A nanobody against a helical surface of a DNA polymerase

The surface that this nanobody covers on its target, a DNA polymerase, is mostly helical. Lysine, arginine and acidic side chains lie alongside a tyrosine and several nonpolar residues. Every structure and binding outcome here comes from a model, and none has been measured.

Target sequence: MKIALETLNKVVVRLQQKEPVTDIEKDMLLGLLNSVYSYYKQMEDISMLDVLIVLYERLTGVKADKKEEMERFIEKFTAKGLVKLLDNLEQKGKRQKESKVDEMFINETRMYYKVVANKIKERGII

Starting nanobody: DVQLVESGGGLVQPGGSLRLSCAASGFTFDDYGMGWFRQAPGKEREFIGAIDFLGILTYYADSEQGRFTISRDNSKNTLYLQMNSLRPEDTAVYYCAKSEGRGFRRSREENYDYWGQGTLVTVSS

Co-folded model of the target and the binder:
């Protein structure tokens, strides 16, 4: 996984510097992106989700909906994973408010919290 | 100055319904979980239920049998308790309380830092 992330990071740098990417390189990078996505989904770990969404958008030119991507990402998380994630998002939101970060980041964390909370409610976990 | 003001209490017949409101001021309402408690004459204050800061997840005391529903309207800074199928044993002073945190699984009084003065609900035939 470390090598895959390092490779993806190099692609981000190239795209930010507007260096050309061949169709073959793009196909390889999309394959790698899908592998990284599947790994983090299996680990029930959202820490890289925003980065993976941005990379997908830049490689494909297709705008993604963060709410829909989060819903899809957590769809099959375990009950334990969902509760842990909810707690993590609650703490992150508190830290963001205390640190007075940009309202955009606070609103994104609230949106992710809502997605997880609604999934927990839907499944009757609490 | 944090203030919580309950309203909507009164006399109601058995089997009736009543909706309590709790108006909140002096703090950022949608940053905190909220709870409902009640105290019947001669008894200790009893947890009814709690709701998270966004109004999505609720947690009720095991003794509640689905007759009570907690909700909130963050645009109006108001917490609600809908009580249905009321019984004489529901006669009590009802209190809303502000959690010190955002969560909803907080059934102990020590988890709540501010309290309203209460509203009396009397259920009598």
């Amino acid at each position: 996984m470390k090598i895959a992330l390092e490779t993806l990071n190099k692609v981000v740098v190239r795209l930010q510097q507007k260096e050309p990417v061949t169709d073959i390189e793009k196909d390889m990078l999309l394959g790698l992106l899908n592998s990284v996505y599947s790994y983090y989904k299996q680990m029930e770990d959202i820490s890289m989700l925003d980065v993976l969404i941005v990379l997908y958008e830049r490689l494909t030119g297709v705008k993604a909906d963060k709410k829909e991507e989060m819903e899809r990402f957590i769809e099959k998380f375990t009950a334990k994973g969902l509760v842990k994630l909810l707690d993590n998002l609650e703490q992150k939101g508190k830290r963001q408010k205390e640190s007075k970060v940009d309202e955009m980041f606070i609103n994104e964390t609230r949106m992710y919290y809502k997605v997880v909370a609604n999934k927990i409610k839907e499944r009757g976990i609490i | 100055d944090v203030q919580l003001v309950e309203s909507g209490g009164g006399l109601v017949q058995p089997g009736g319904s009543l909706r309590l409101s709790c108006a909140a001021s002096g703090f950022t309402f949608d940053d905190y979980g909220m709870g409902w408690f009640r105290q019947a004459p001669g008894k200790e204050r009893e947890f009814i239920g709690a709701i998270d800061f966004l109004g999505i997840l609720t947690y009720y005391a095991d003794s509640e049998q689905g007759r009570f529903t907690i909700s909130r309207d963050n645009s109006k800074n108001t917490l609600y308790l809908q009580m249905n199928s009321l019984r004489p044993e529901d006669t009590a002073v009802y209190y809303c309380a502000k959690s010190e945190g955002r969560g909803f699984r907080r059934s102990r009084e020590e988890n709540y830092d501010y309290w309203g003065q209460g509203t009396l609900v009397t259920v009598s035939s």

Numbering runs sequentially along each chain and follows no antibody scheme. At the start, the binder's CDR1 loop meets target Lys97 and Arg110, CDR2 lies along the helix from target Tyr113 to Lys121, and CDR3 reaches target Glu90 and Ile126. Each step makes substitutions in the best binder so far, called the baseline, and is compared with it.

1. Would D30Q, L54D and R105V likely compromise the binder's hold on the target? Yes, the predicted hold loosens. In the baseline, binder Asp30 forms a salt bridge with target Arg110, Leu54 rests against target Tyr113 and Lys114, and Arg105 grazes target Ile126. The variant has no reliable placement, so the lost charge pair and nonpolar contact are only possible causes.

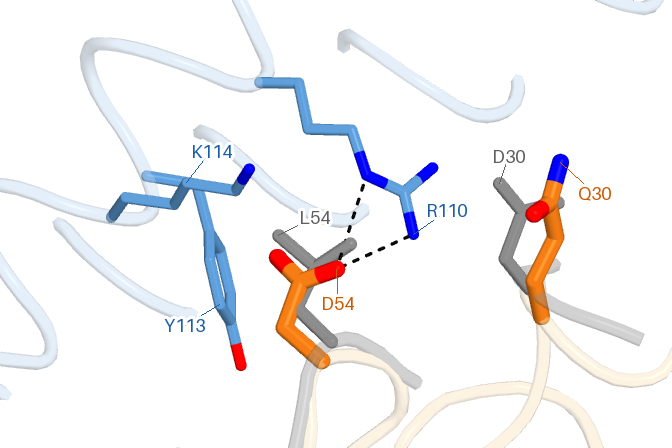
L54D and D30Q are shown near target Arg110, Tyr113 and Lys114, with old side chains gray, new ones orange and target residues blue. Here and below, any dashes link polar atoms that lie close in one sampled model; the text goes by what most predictions agree on, which may be fewer bonds.

2. Do F53Y, R102K and F104Y strengthen or weaken the complex? They weaken it in the model. Binder Phe53 and Phe104 originally contact target Tyr113 and Ile126 respectively, while Arg102 lies against target Glu90 and shares a backbone hydrogen bond with it. The added hydroxyls may be awkward to bury, but the new contacts are uncertain and no single substitution can be blamed.

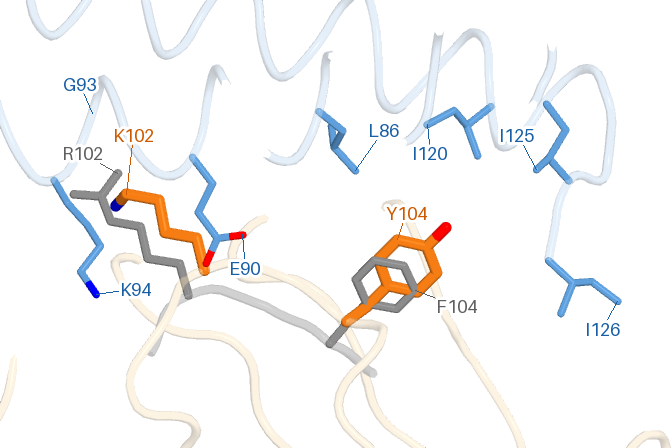
R102K and F104Y are shown with target Leu86, Glu90, Lys94 and Ile126.

3. Consider D31G, L57F and R105S. Do they raise, lower or preserve binding? They lower predicted binding. Glycine removes the charge that pairs binder Asp31 with target Lys97 and Arg110, and phenylalanine may be too bulky where binder Leu57 fits against target Ala117, Ile120 and Lys121. Both are inferences, since the model cannot place this variant with confidence.

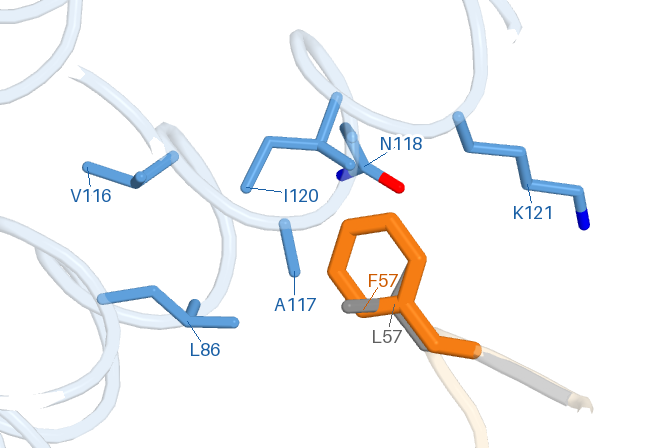
L57F is overlaid on the baseline pose near target Ala117, Ile120 and Lys121.

4. Should I prioritize D30Y, D52V and L57I when choosing binders to make? No, computed binding falls. Tyrosine cannot keep binder Asp30's salt bridge, and valine cannot replace Asp52's hydrogen bond to target Tyr113. Isoleucine also reshapes the side chain facing target Ile120. Any of these could matter, and no dependable arrangement emerges.

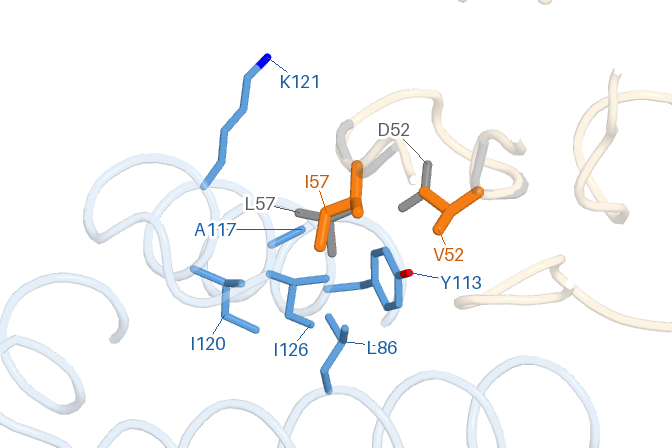
L57I and D52V are overlaid on the baseline pose near target Tyr113, Ala117 and Ile120.

5. If I56T, R102Y and G103L were made, would the binder be stronger or weaker? Weaker, by prediction. Binder Ile56 sits against target Lys114, Ala117 and Asn118, while binder Arg102 and Gly103 make backbone hydrogen bonds to target Glu90. Replacing glycine may restrict the loop shape that allows those bonds, though both loops change and the variant's position is unresolved.

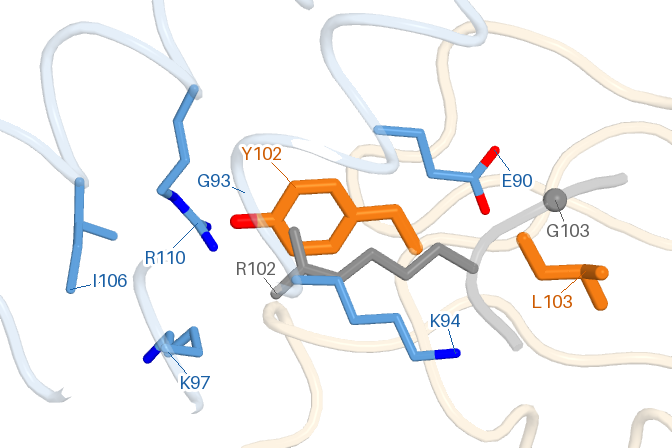
R102Y and G103L are shown with target Glu90, Gly93, Lys94 and Lys97.

6. Would I56V alone likely compromise the hold? Yes, it is expected to weaken. Valine keeps isoleucine's branching but is a carbon shorter. The variant has no trustworthy placement, but the result suggests that binder position 56 needs the extra reach to cover target Lys114, Ala117 and Asn118.

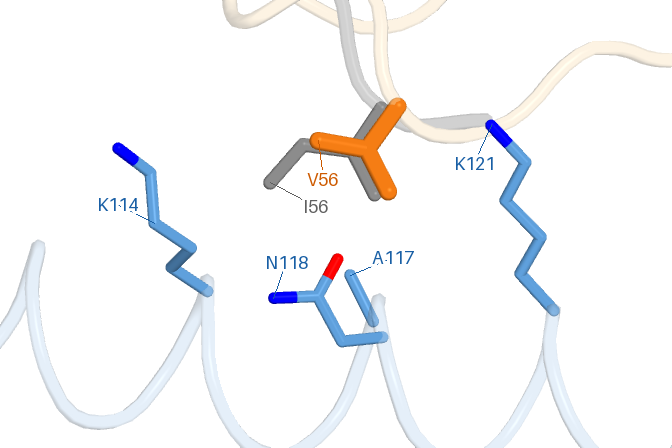
I56V is shown with target Lys114, Ala117, Asn118 and Lys121.

7. Does I56T alone strengthen or weaken the complex? It weakens the modelled complex. Threonine is shorter and more polar than binder Ile56, and probably a poorer match for target Ala117 and the hydrocarbon stem of Lys114. Its own contacts cannot be read reliably.

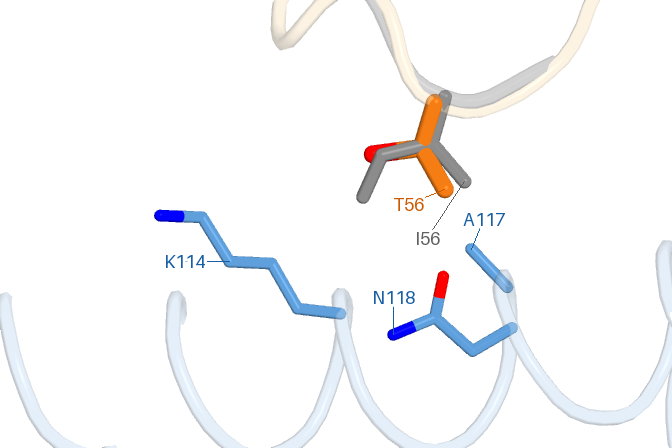
I56T is shown with target Lys114, Ala117 and Asn118.

8. Consider R105W. Does it raise, lower or preserve binding? It lowers computed binding. Binder Arg105 only brushes target Ile126, and the variant has no settled position, so the contacts do not explain the loss. A positive charge may be useful near target Asp87 and Glu90, or the rigid ring may fit poorly.

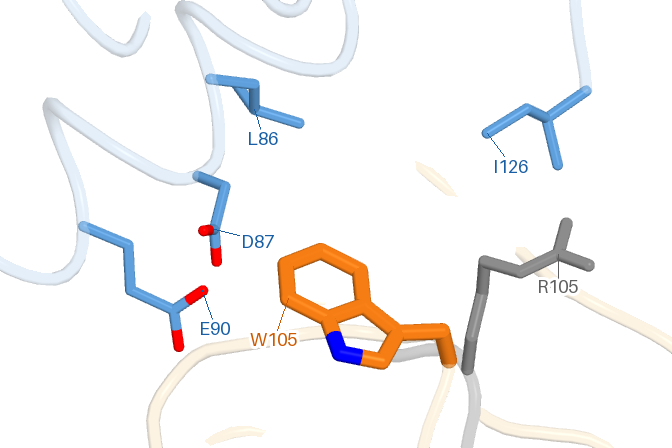
R105W is shown with target Leu86, Asp87, Glu90 and Ile126.

9. Should I prioritize R102I, F104P and R106Y? Yes, predicted binding rises, and this variant replaces the starting design as the baseline. Binder Arg106 has no steady partner, whereas Tyr106 lies against target Glu90 and hydrogen-bonds to it. Binder Ile102 contacts target Glu90 and Tyr113, giving up a backbone hydrogen bond but removing a positive charge near target Arg110. Binder Pro104 only skims target Tyr113 and Ile126. Elsewhere, binder Phe53, Ile56 and Leu57 gain contacts, while Asp30 loses its salt bridge and Leu54 leaves target Tyr113. The new tyrosine plausibly helps, but its effect is not isolated.

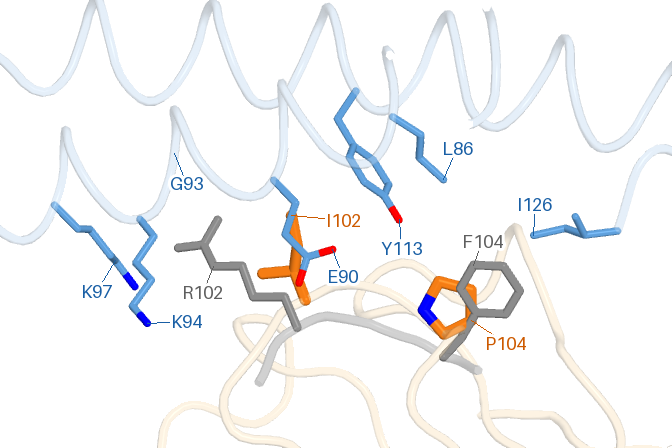
R102I and F104P are shown with target Glu90, Tyr113 and Ile126.

10. With E100R, would you call the binder stronger or weaker? Weaker, according to the model. Neither glutamate nor arginine at binder position 100 touches the target steadily in this baseline, so direct contacts offer no explanation. The charge reversal may act through the loop's shape or its surrounding charges.

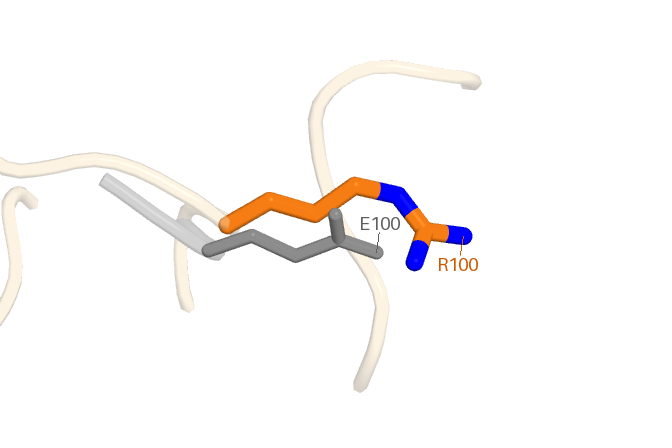
E100R is shown with no target residue close enough to draw.

11. Would D31S, D52Y and R105T likely compromise the hold? Yes, the predicted loss is large. In the baseline, binder Asp31 pairs with target Lys97 and Arg110, and Asp52 hydrogen-bonds to target Tyr113. Binder Arg105 now forms a salt bridge with target Asp87 and contacts Val83 and Ile126. Removing these charges together probably undermines all three loops, and the model finds no convincing fit.

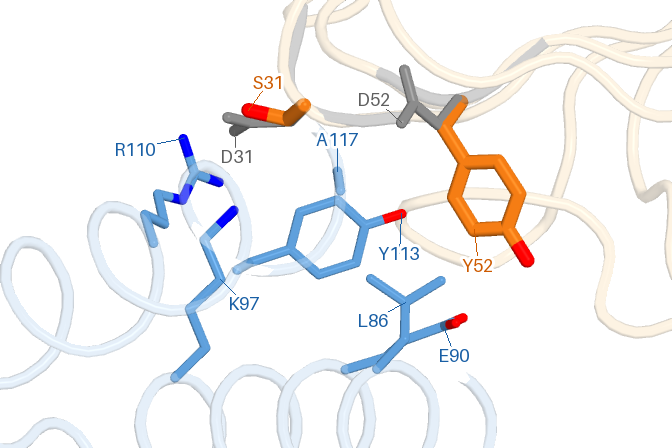
D52Y and D31S are overlaid on the baseline pose near target Lys97, Arg110 and Tyr113.

12. Do I102R, E110S and N111E strengthen or weaken the complex? They strengthen it in the model and are carried forward. Binder Arg102 regains its backbone hydrogen bond to target Glu90, despite sitting near the like charge of target Lys97. Binder positions 110 and 111 have no steady target contact before or after, so any effect of theirs is probably indirect. Target Arg110 exchanges binder Asp31 and Phe53 for Asp30 and Leu54. Binder Leu54 also returns to target Tyr113, while Ile56 leaves target Lys121. The gain belongs to the set as a whole.

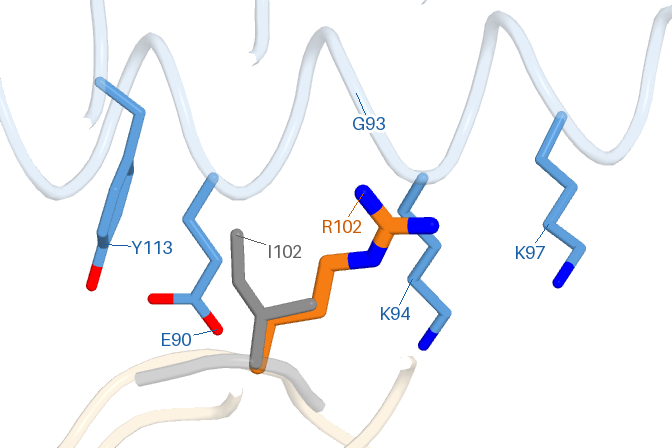
I102R is shown with target Glu90, Lys97 and Tyr113.

13. Consider I56V in this baseline. Does it raise, lower or preserve binding? It lowers predicted binding sharply. Binder Val56 still touches target Ala117 and Asn118 but no longer reaches Lys114. Binder Leu54 loses target Arg110 and Gly103 loses its backbone hydrogen bond to target Glu90, although Asp31 regains its salt bridge to target Arg110. Removing a single carbon appears to shift how the wider interface sits.

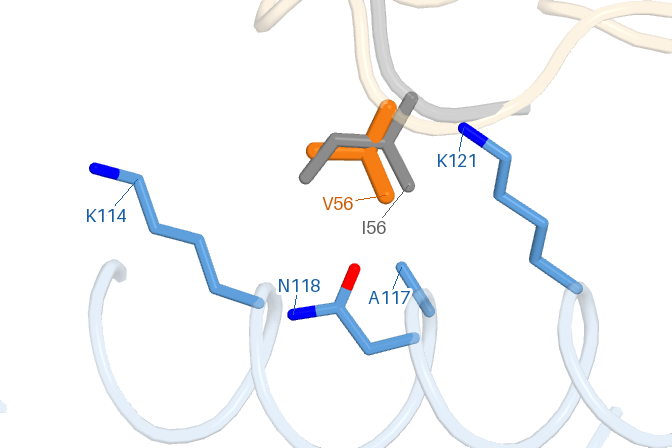
I56V is shown beside target Lys114, Ala117, Asn118 and Lys121.

14. Should I prioritize F53L, L57V and Y106H? No, expected binding falls a long way. Binder Phe53 contacts target Tyr113, Leu57 spans target Leu86, Ala117, Ile120 and Lys121, and Tyr106 hydrogen-bonds to target Glu90. Each replacement is smaller and may fall short of its partners, though the new geometry is too uncertain to confirm this.

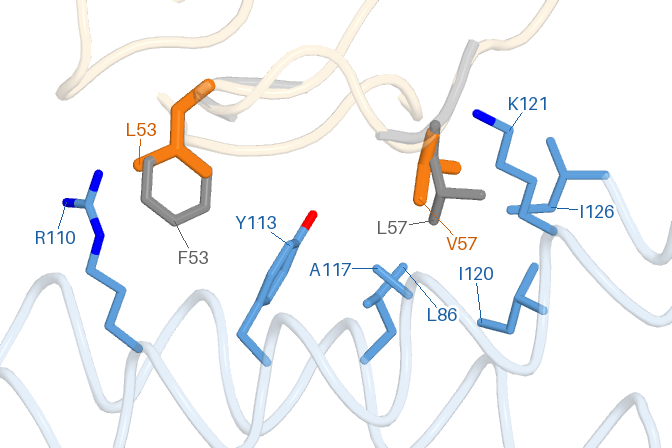
L57V and F53L are overlaid on the baseline pose near target Leu86, Tyr113, Ala117 and Ile120.

15. If D52M, Y59I and R105W were made, would the binder be stronger or weaker? Far weaker, by prediction. The substitutions remove the groups that link binder Asp52 to target Tyr113 and binder Arg105 to target Asp87, along with the Tyr59 ring that meets target Ile126. No reliable complex results, which suggests that hydrophobic bulk is a poor replacement for these polar pairings.

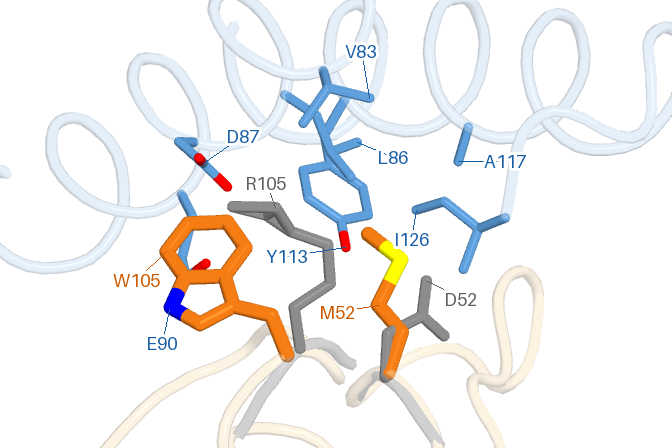
R105W and D52M are overlaid on the baseline pose near target Asp87, Tyr113 and Ile126.

16. Would D52S, R102G and Y106N likely compromise the hold? Yes, the computed hold is much weaker. Binder Arg102 and Tyr106 both lie against target Glu90, and Asp52 engages target Tyr113. Serine and asparagine can form hydrogen bonds but may lack the reach, and glycine may loosen the loop. Where the variant would sit remains unclear.

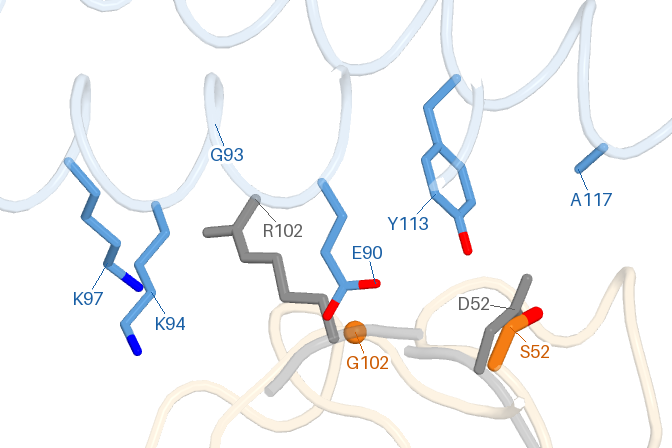
R102G and D52S are shown with target Glu90, Lys97 and Tyr113.

17. Do D52S, L54W and L57W strengthen or weaken the complex? They greatly weaken the predicted complex. Binder Leu54 already fits against target Arg110, Tyr113 and Lys114, with binder Leu57 farther along the same helix. Tryptophans may crowd this surface, but the variant cannot be placed securely, and losing binder Asp52 could also be responsible.

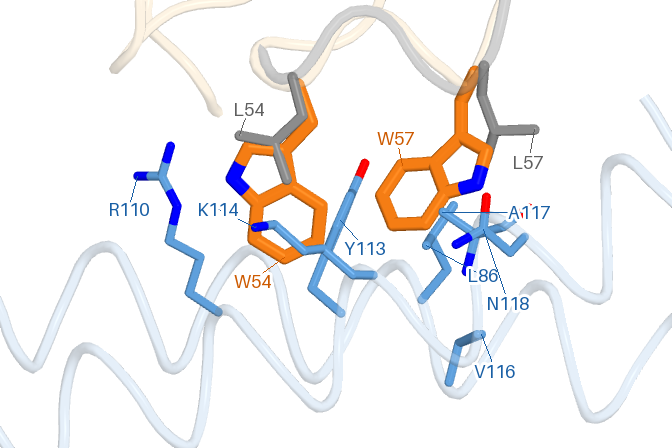
L57W and L54W are overlaid on the baseline pose near target Arg110, Tyr113, Lys114 and Ala117.

18. Consider E100R in this baseline. Does it raise, lower or preserve binding? It raises predicted binding and is kept. Binder Glu100 only grazes target Lys94, whereas Arg100 makes a backbone hydrogen bond with it. Binder Leu57 also takes over from Tyr59 in contacting target Ile126. The same substitution is unfavorable in step 10, and the two baselines differ only by I102R, E110S and N111E. Those changes may position the loop so that the bond can form. Simple charge attraction cannot explain it, since arginine and lysine are both positive.

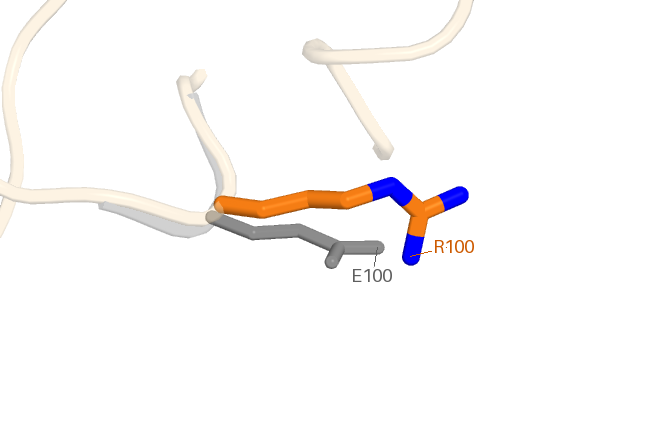
E100R is shown with no target residue near enough to include.

The best design overall comes from step 18 and is predicted to bind far better than the start. It carries E100R, F104P, R106Y, E110S and N111E, with binder position 102 back at its original arginine, and its interface is modelled with confidence.

Final nanobody: DVQLVESGGGLVQPGGSLRLSCAASGFTFDDYGMGWFRQAPGKEREFIGAIDFLGILTYYADSEQGRFTISRDNSKNTLYLQMNSLRPEDTAVYYCAKSRGRGPRYSRESEYDYWGQGTLVTVSS

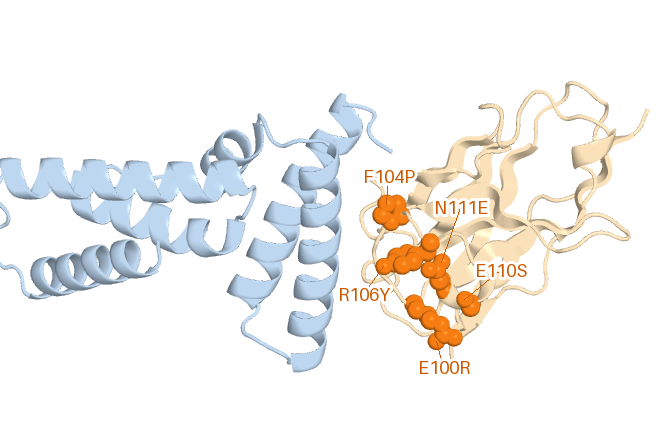
The whole final complex is shown with the target pale blue, the binder pale orange and side chains that differ from the start as orange spheres.

What does this target want from a binder? The predictions favor a closely fitted nonpolar CDR2 along the helix from target Arg110 to Lys121, with binder Phe53, Leu54, Ile56 and Leu57. The evidence is clearest for Ile56, where valine or threonine alone lowers predicted binding. Around this patch, they favor matched polar partners: binder Asp31 for target Lys97 and Arg110, binder Asp52 for target Tyr113, and binder Arg105 for target Asp87. Target Glu90 is met by binder Tyr106 and by backbone hydrogen bonds with binder Arg102 and Gly103. Arginine at binder position 100 is favored only with the later CDR3 sequence.

The predictions argue against shortening binder Ile56 or placing tryptophan at 105. Less directly, because those substitutions come in groups, they also discourage removing the aspartates at binder positions 31 and 52, replacing the leucines at 54 and 57, or shrinking Tyr106.